# Designing a minibinder against a DUF6876 protein

The target is the DUF6876 domain-containing protein from Merismopedia glauca CCAP 1448/3.

Target sequence: MHITQGIKHLASDRHCYWLIDAIRSYQPQLRKKQDLVEFQLWELTVDLDKSTAVLTCKADKNEPPSVEQHIEFTDYPEKTAKFYVCDDVLMLPEEY

Starting binder sequence: NRLDKVFKIGDFTVYIYTMEDYPDESGRNMQAVAILFPDGTILELLPGVSSAILFDDEGKVVYEIKIKNEGPKVKEVEIEEFN

Every structure and every effect on binding described here is a computed prediction, not a measurement.

## Design 1: I53K+Y63F

What happens when binder strand 5 gains a positive charge and strand 6 loses a hydroxyl group?

Prediction: The modelled interface improves, and this design becomes the current lead. Binder position 53 keeps its backbone hydrogen bond to target E68, while position 63 gives up a marginal contact with target Q29. Binder F55 gains packing against target V67 and E68, though some contacts elsewhere disappear. Lysine may suit the acidic neighbourhood, but neither mutation can be credited alone.

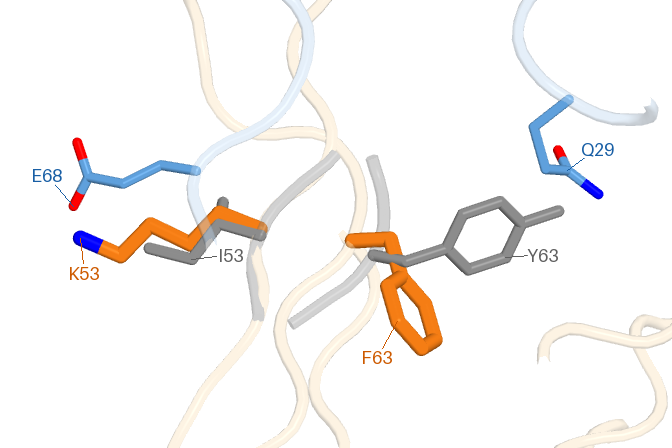
I53K+Y63F with target Q29 and E68, showing old side chains in gray, new ones in orange and target residues in blue. The close-ups each come from a single predicted structure, whose polar contacts are dashed; some don't hold up in repeat predictions, and the text doesn't count them.

## Design 2: F37R

How does arginine fare in place of an aromatic ring on binder strand 3?

Prediction: F37R is expected to reduce affinity sharply and is dropped. Phenylalanine rests against target Q29. Arginine hydrogen-bonds to that residue instead, but brings its positive charge close to target K32. Repulsion and lost ring packing probably outweigh the new bond.

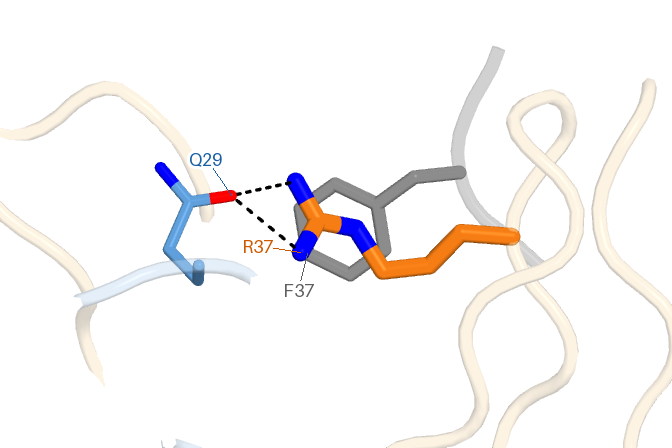
F37R with target Q29.

## Design 3: N69R

What does arginine do in place of asparagine on binder strand 6?

Prediction: N69R is predicted to be neutral, so the current lead stands. Both side chains only graze target E72. Although arginine and glutamate carry opposite charges, no salt bridge appears.

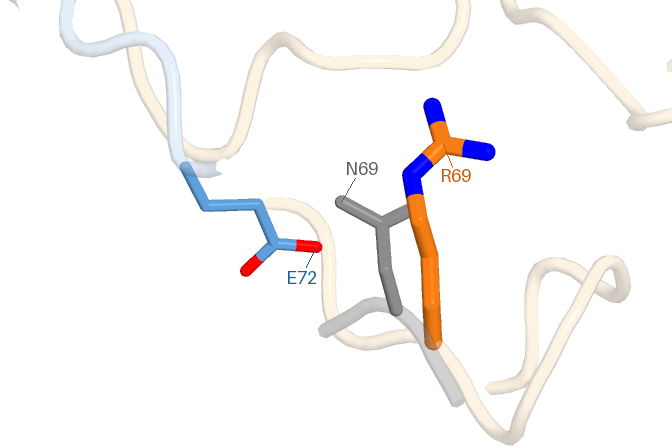
N69R with target E72.

## Design 4: F37Y

What if binder position 37 keeps its ring and adds a hydroxyl?

Prediction: Modelled binding is about the same, and F37Y is not kept. Tyrosine preserves the packing against target Q29, while contacts elsewhere are both gained and lost. Set beside F37R, this suggests that an uncharged aromatic ring suits the position.

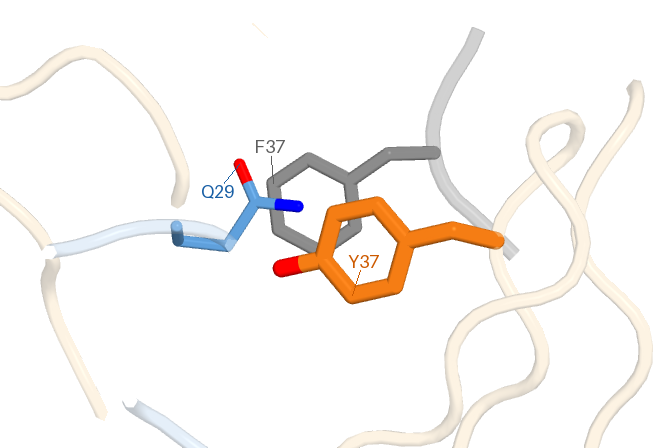
F37Y with target Q29.

## Design 5: I42V+S51A

Does it matter if side chains on binder strands 4 and 5 are trimmed?

Prediction: The pair is predicted to be neutral and is not carried forward. Binder position 42 stays at the fringe of the interface. A51 adds packing against target H70 and retains the backbone hydrogen bond to it, as one might expect of a bond that needs no particular side chain.

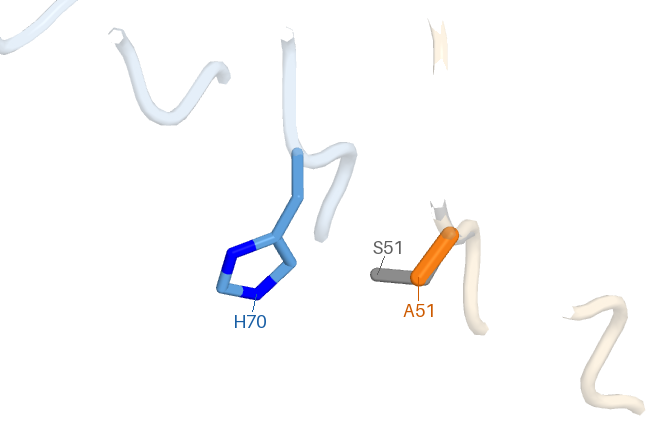
S51A with target H70.

## Design 6: L43Y

What follows when a leucine on binder strand 4 becomes tyrosine?

Prediction: This design is far less likely to bind, by the model, and leucine stays. Binder L43 nestles against S25 and Y26 on a target helix. With tyrosine, the binder cannot be placed reliably, so its new contacts are unknown. The larger, more rigid side chain may not fit.

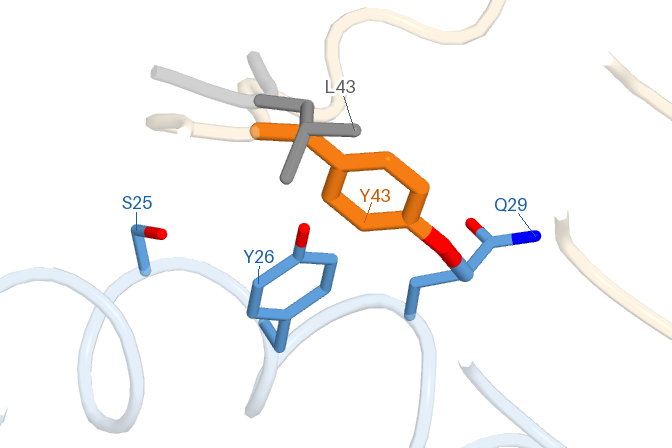
L43Y with target S25, Y26 and Q29.

## Design 7: V49I+L54R

How does a slightly larger loop residue combine with an arginine on binder strand 5?

Prediction: The modelled interface deteriorates, and both mutations are set aside. Binder I49 lies against target Q69 just as valine does. Binder L54 contacts target Y26 and Q29, whereas arginine adds a hydrogen bond to Q29 but lets go of Y26. Losing that hydrophobic contact is a plausible cause, though the two mutations are not separated.

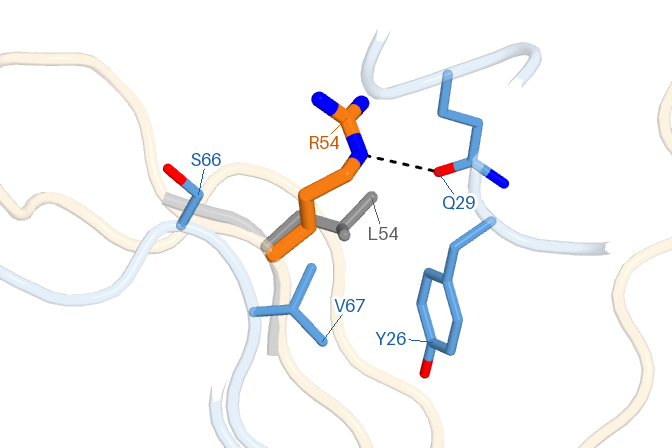
L54R with target Y26, Q29, S66 and V67.

## Design 8: D57H+N69D

What if the binder loses a negative charge in a loop and gains one on strand 6?

Prediction: The design is predicted to bind worse, leaving the current lead in place. Histidine replaces the salt bridge between binder D57 and target K33 with glancing contacts. Meanwhile, binder D69 sits near the like charge of target E72. Either change, or both, could be responsible.

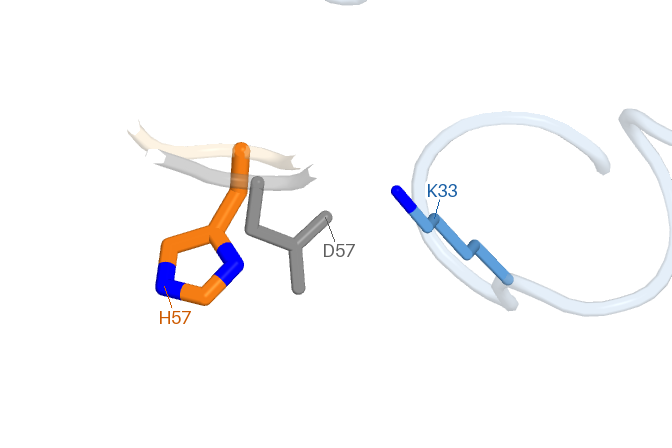
D57H with target K33.

## Design 9: V49Y+D57Y

What comes of placing tyrosine at two binder loop positions?

Prediction: The pair is predicted to be strongly deleterious and is discarded. Binder Y49 keeps valine's contact with target Q69 and adds a hydrogen bond. Binder Y57 still leans on target K33 but cannot form the salt bridge. Binder M30 and L43 also lose packing against target F73 and S25, respectively, which may mean that the added bulk disturbs the fit.

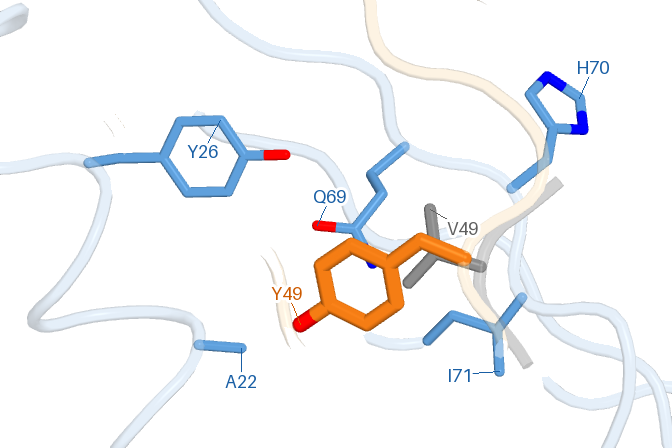
V49Y with target A22, Y26, Q69, H70 and I71.

## Design 10: E44K

What is the effect of reversing a charge on binder strand 4?

Prediction: E44K is expected to reduce affinity, so glutamate remains. Lysine preserves the backbone hydrogen bond to target S25, packs against that residue and forms a salt bridge with target D21. These contacts look favorable and do not explain the result.

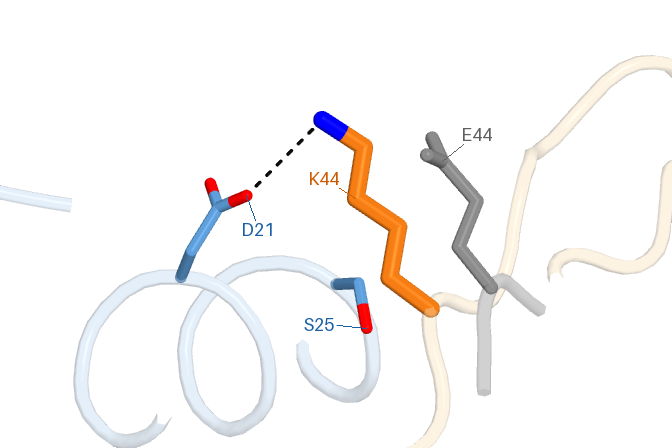
E44K with target D21 and S25.

## Design 11: D57Y

How does tyrosine at binder loop position 57 behave on its own?

Prediction: D57Y is predicted to bind worse and is not adopted. Packing against target K33 survives, but the salt bridge is gone, suggesting that aspartate's charge matters. The setback is smaller than in design 9, which implies that V49Y adds a cost of its own in that pair.

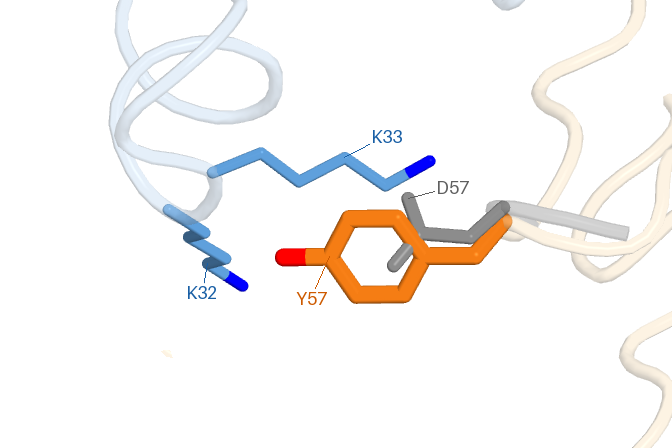
D57Y with target K32 and K33.

## Design 12: D39E

What if an acidic residue in a binder loop grows by one methylene group?

Prediction: The modelled interface deteriorates, and the current lead keeps aspartate. Both acids form a salt bridge with target K32, and glutamate also hydrogen-bonds to target Q29. The contacts offer no clear explanation, although a longer, more flexible side chain may cost more to hold in place.

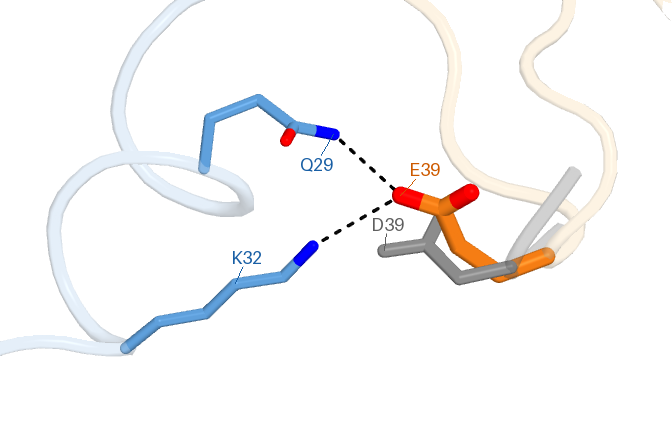
D39E with target Q29 and K32.

## Design 13: E44W

How does a large aromatic side chain fare at binder position 44?

Prediction: E44W is predicted to be deleterious and is left behind. Tryptophan retains the backbone hydrogen bond to target S25 and adds packing there, so again the contacts do not account for the outcome. Both replacements tried here remove a negative charge, which may be the shared drawback.

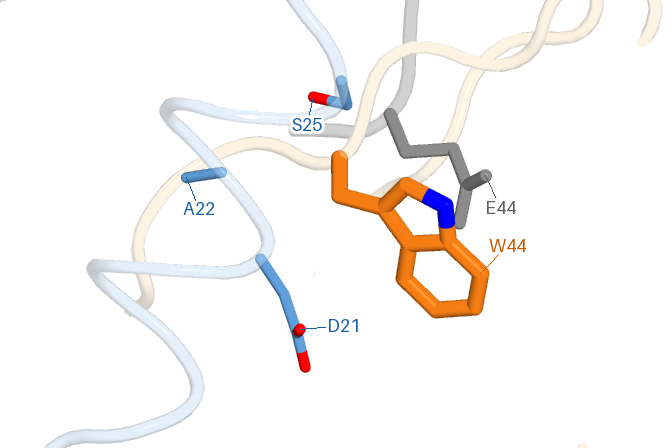
E44W with target D21, A22 and S25.

## Design 14: G48N

What happens when a glycine in a binder loop acquires a polar side chain?

Prediction: G48N is expected to enhance affinity and joins the current lead. The backbone hydrogen bond to target E72 persists, and asparagine now lies against target F73, which binder M30 ceases to pack against. Nearby, binder S50 gains a hydrogen bond to the backbone of target H70. The new side chain may help seat this loop.

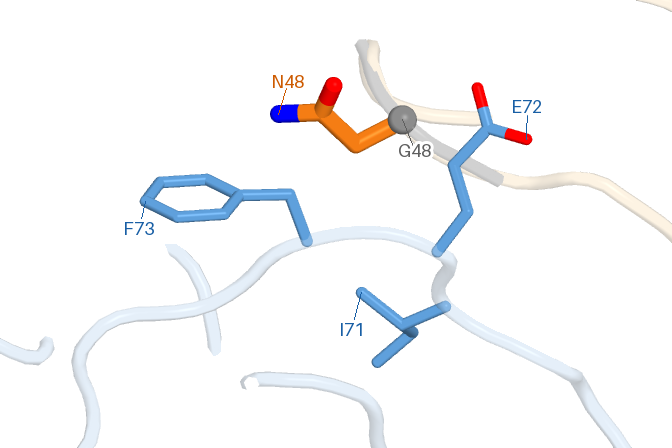
G48N with target I71, E72 and F73.

## Design 15: G27L+I42N

What results from making a binder loop more hydrophobic and strand 4 more polar?

Prediction: The pair is predicted to be beneficial, and both mutations enter the current lead. Glycine has no stable target contact, but leucine reaches target W18, a good hydrophobic partner. Binder position 42, previously peripheral, now makes a backbone hydrogen bond to target Q29. Binder Y22 also gains contacts with target W18 and D21. The benefit could come from either mutation or both.

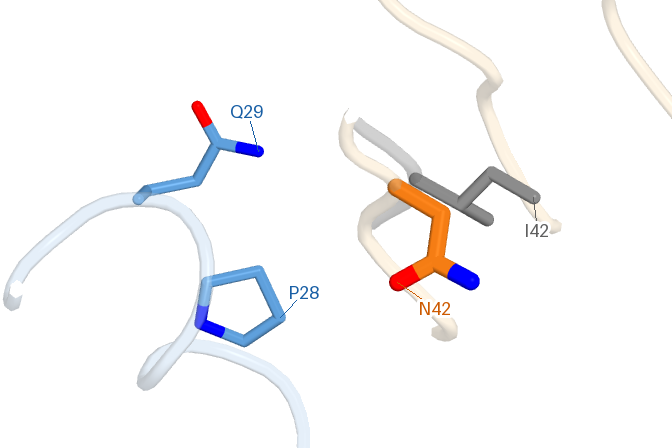
I42N with target P28 and Q29.

## Design 16: Y22V+L45M

What if one binder loop residue shrinks while another becomes more flexible?

Prediction: Expected affinity is essentially unchanged, and the current lead stands. Valine gives up tyrosine's contacts with target W18 and D21, while methionine settles against target Y26, which leucine only brushes. The loss and gain may cancel, or neither may matter much.

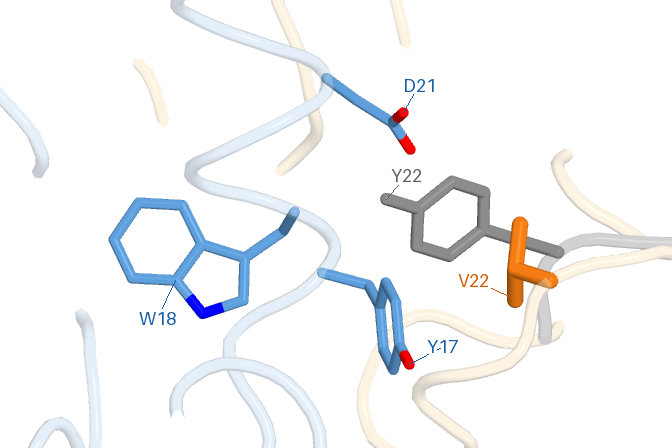
Y22V with target Y17, W18 and D21.

## The resulting binder

The best overall is design 15, which carries G27L+I42N+G48N+I53K+Y63F. It is predicted to bind far better than the starting binder, and its interface is modelled with confidence.

Final binder sequence: NRLDKVFKIGDFTVYIYTMEDYPDESLRNMQAVAILFPDGTNLELLPNVSSAKLFDDEGKVVFEIKIKNEGPKVKEVEIEEFN

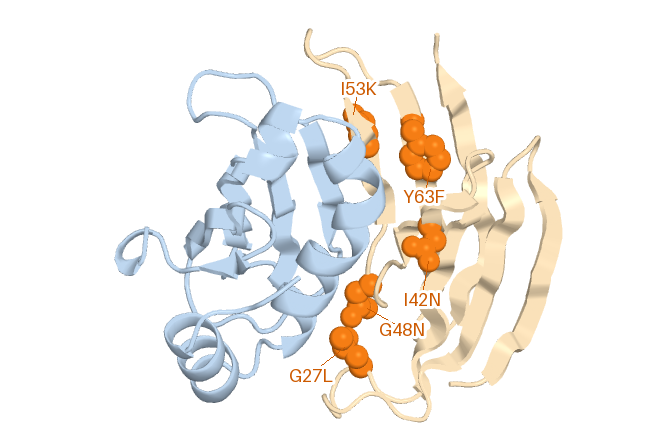
The whole final complex, with the target in pale blue, the binder in pale orange and side chains that differ from the start as orange spheres.

## What this target wants from a binder

The predictions favor a binder that pairs its backbone with the target's, through binder positions 48, 50, 51, 53 and 55 along target E72, H70, E68 and S66. Side chains add to this pairing: asparagine is preferred to glycine at binder position 48, beside target F73, and binder F55 covers target P65 through E68.

Against the target's helical surface, they favor hydrophobic side chains of suitable size. That means leucine at binder position 43 and probably 54, both on target Y26, and an aromatic ring at binder position 37, on target Q29. Binder Y22, L27 and L46 cover target W18, although L27 is supported only together with N42, as K53 is only with F63.

Opposite target K32 and K33, the predictions favor aspartates at binder positions 39 and 57, and they prefer glutamate to lysine or tryptophan at binder position 44. In the binder, they argue against arginine at 37, tyrosine at 43 and probably 49, and loss of the acid at 57. An extra hydrogen bond or salt bridge does not by itself ensure better predicted binding.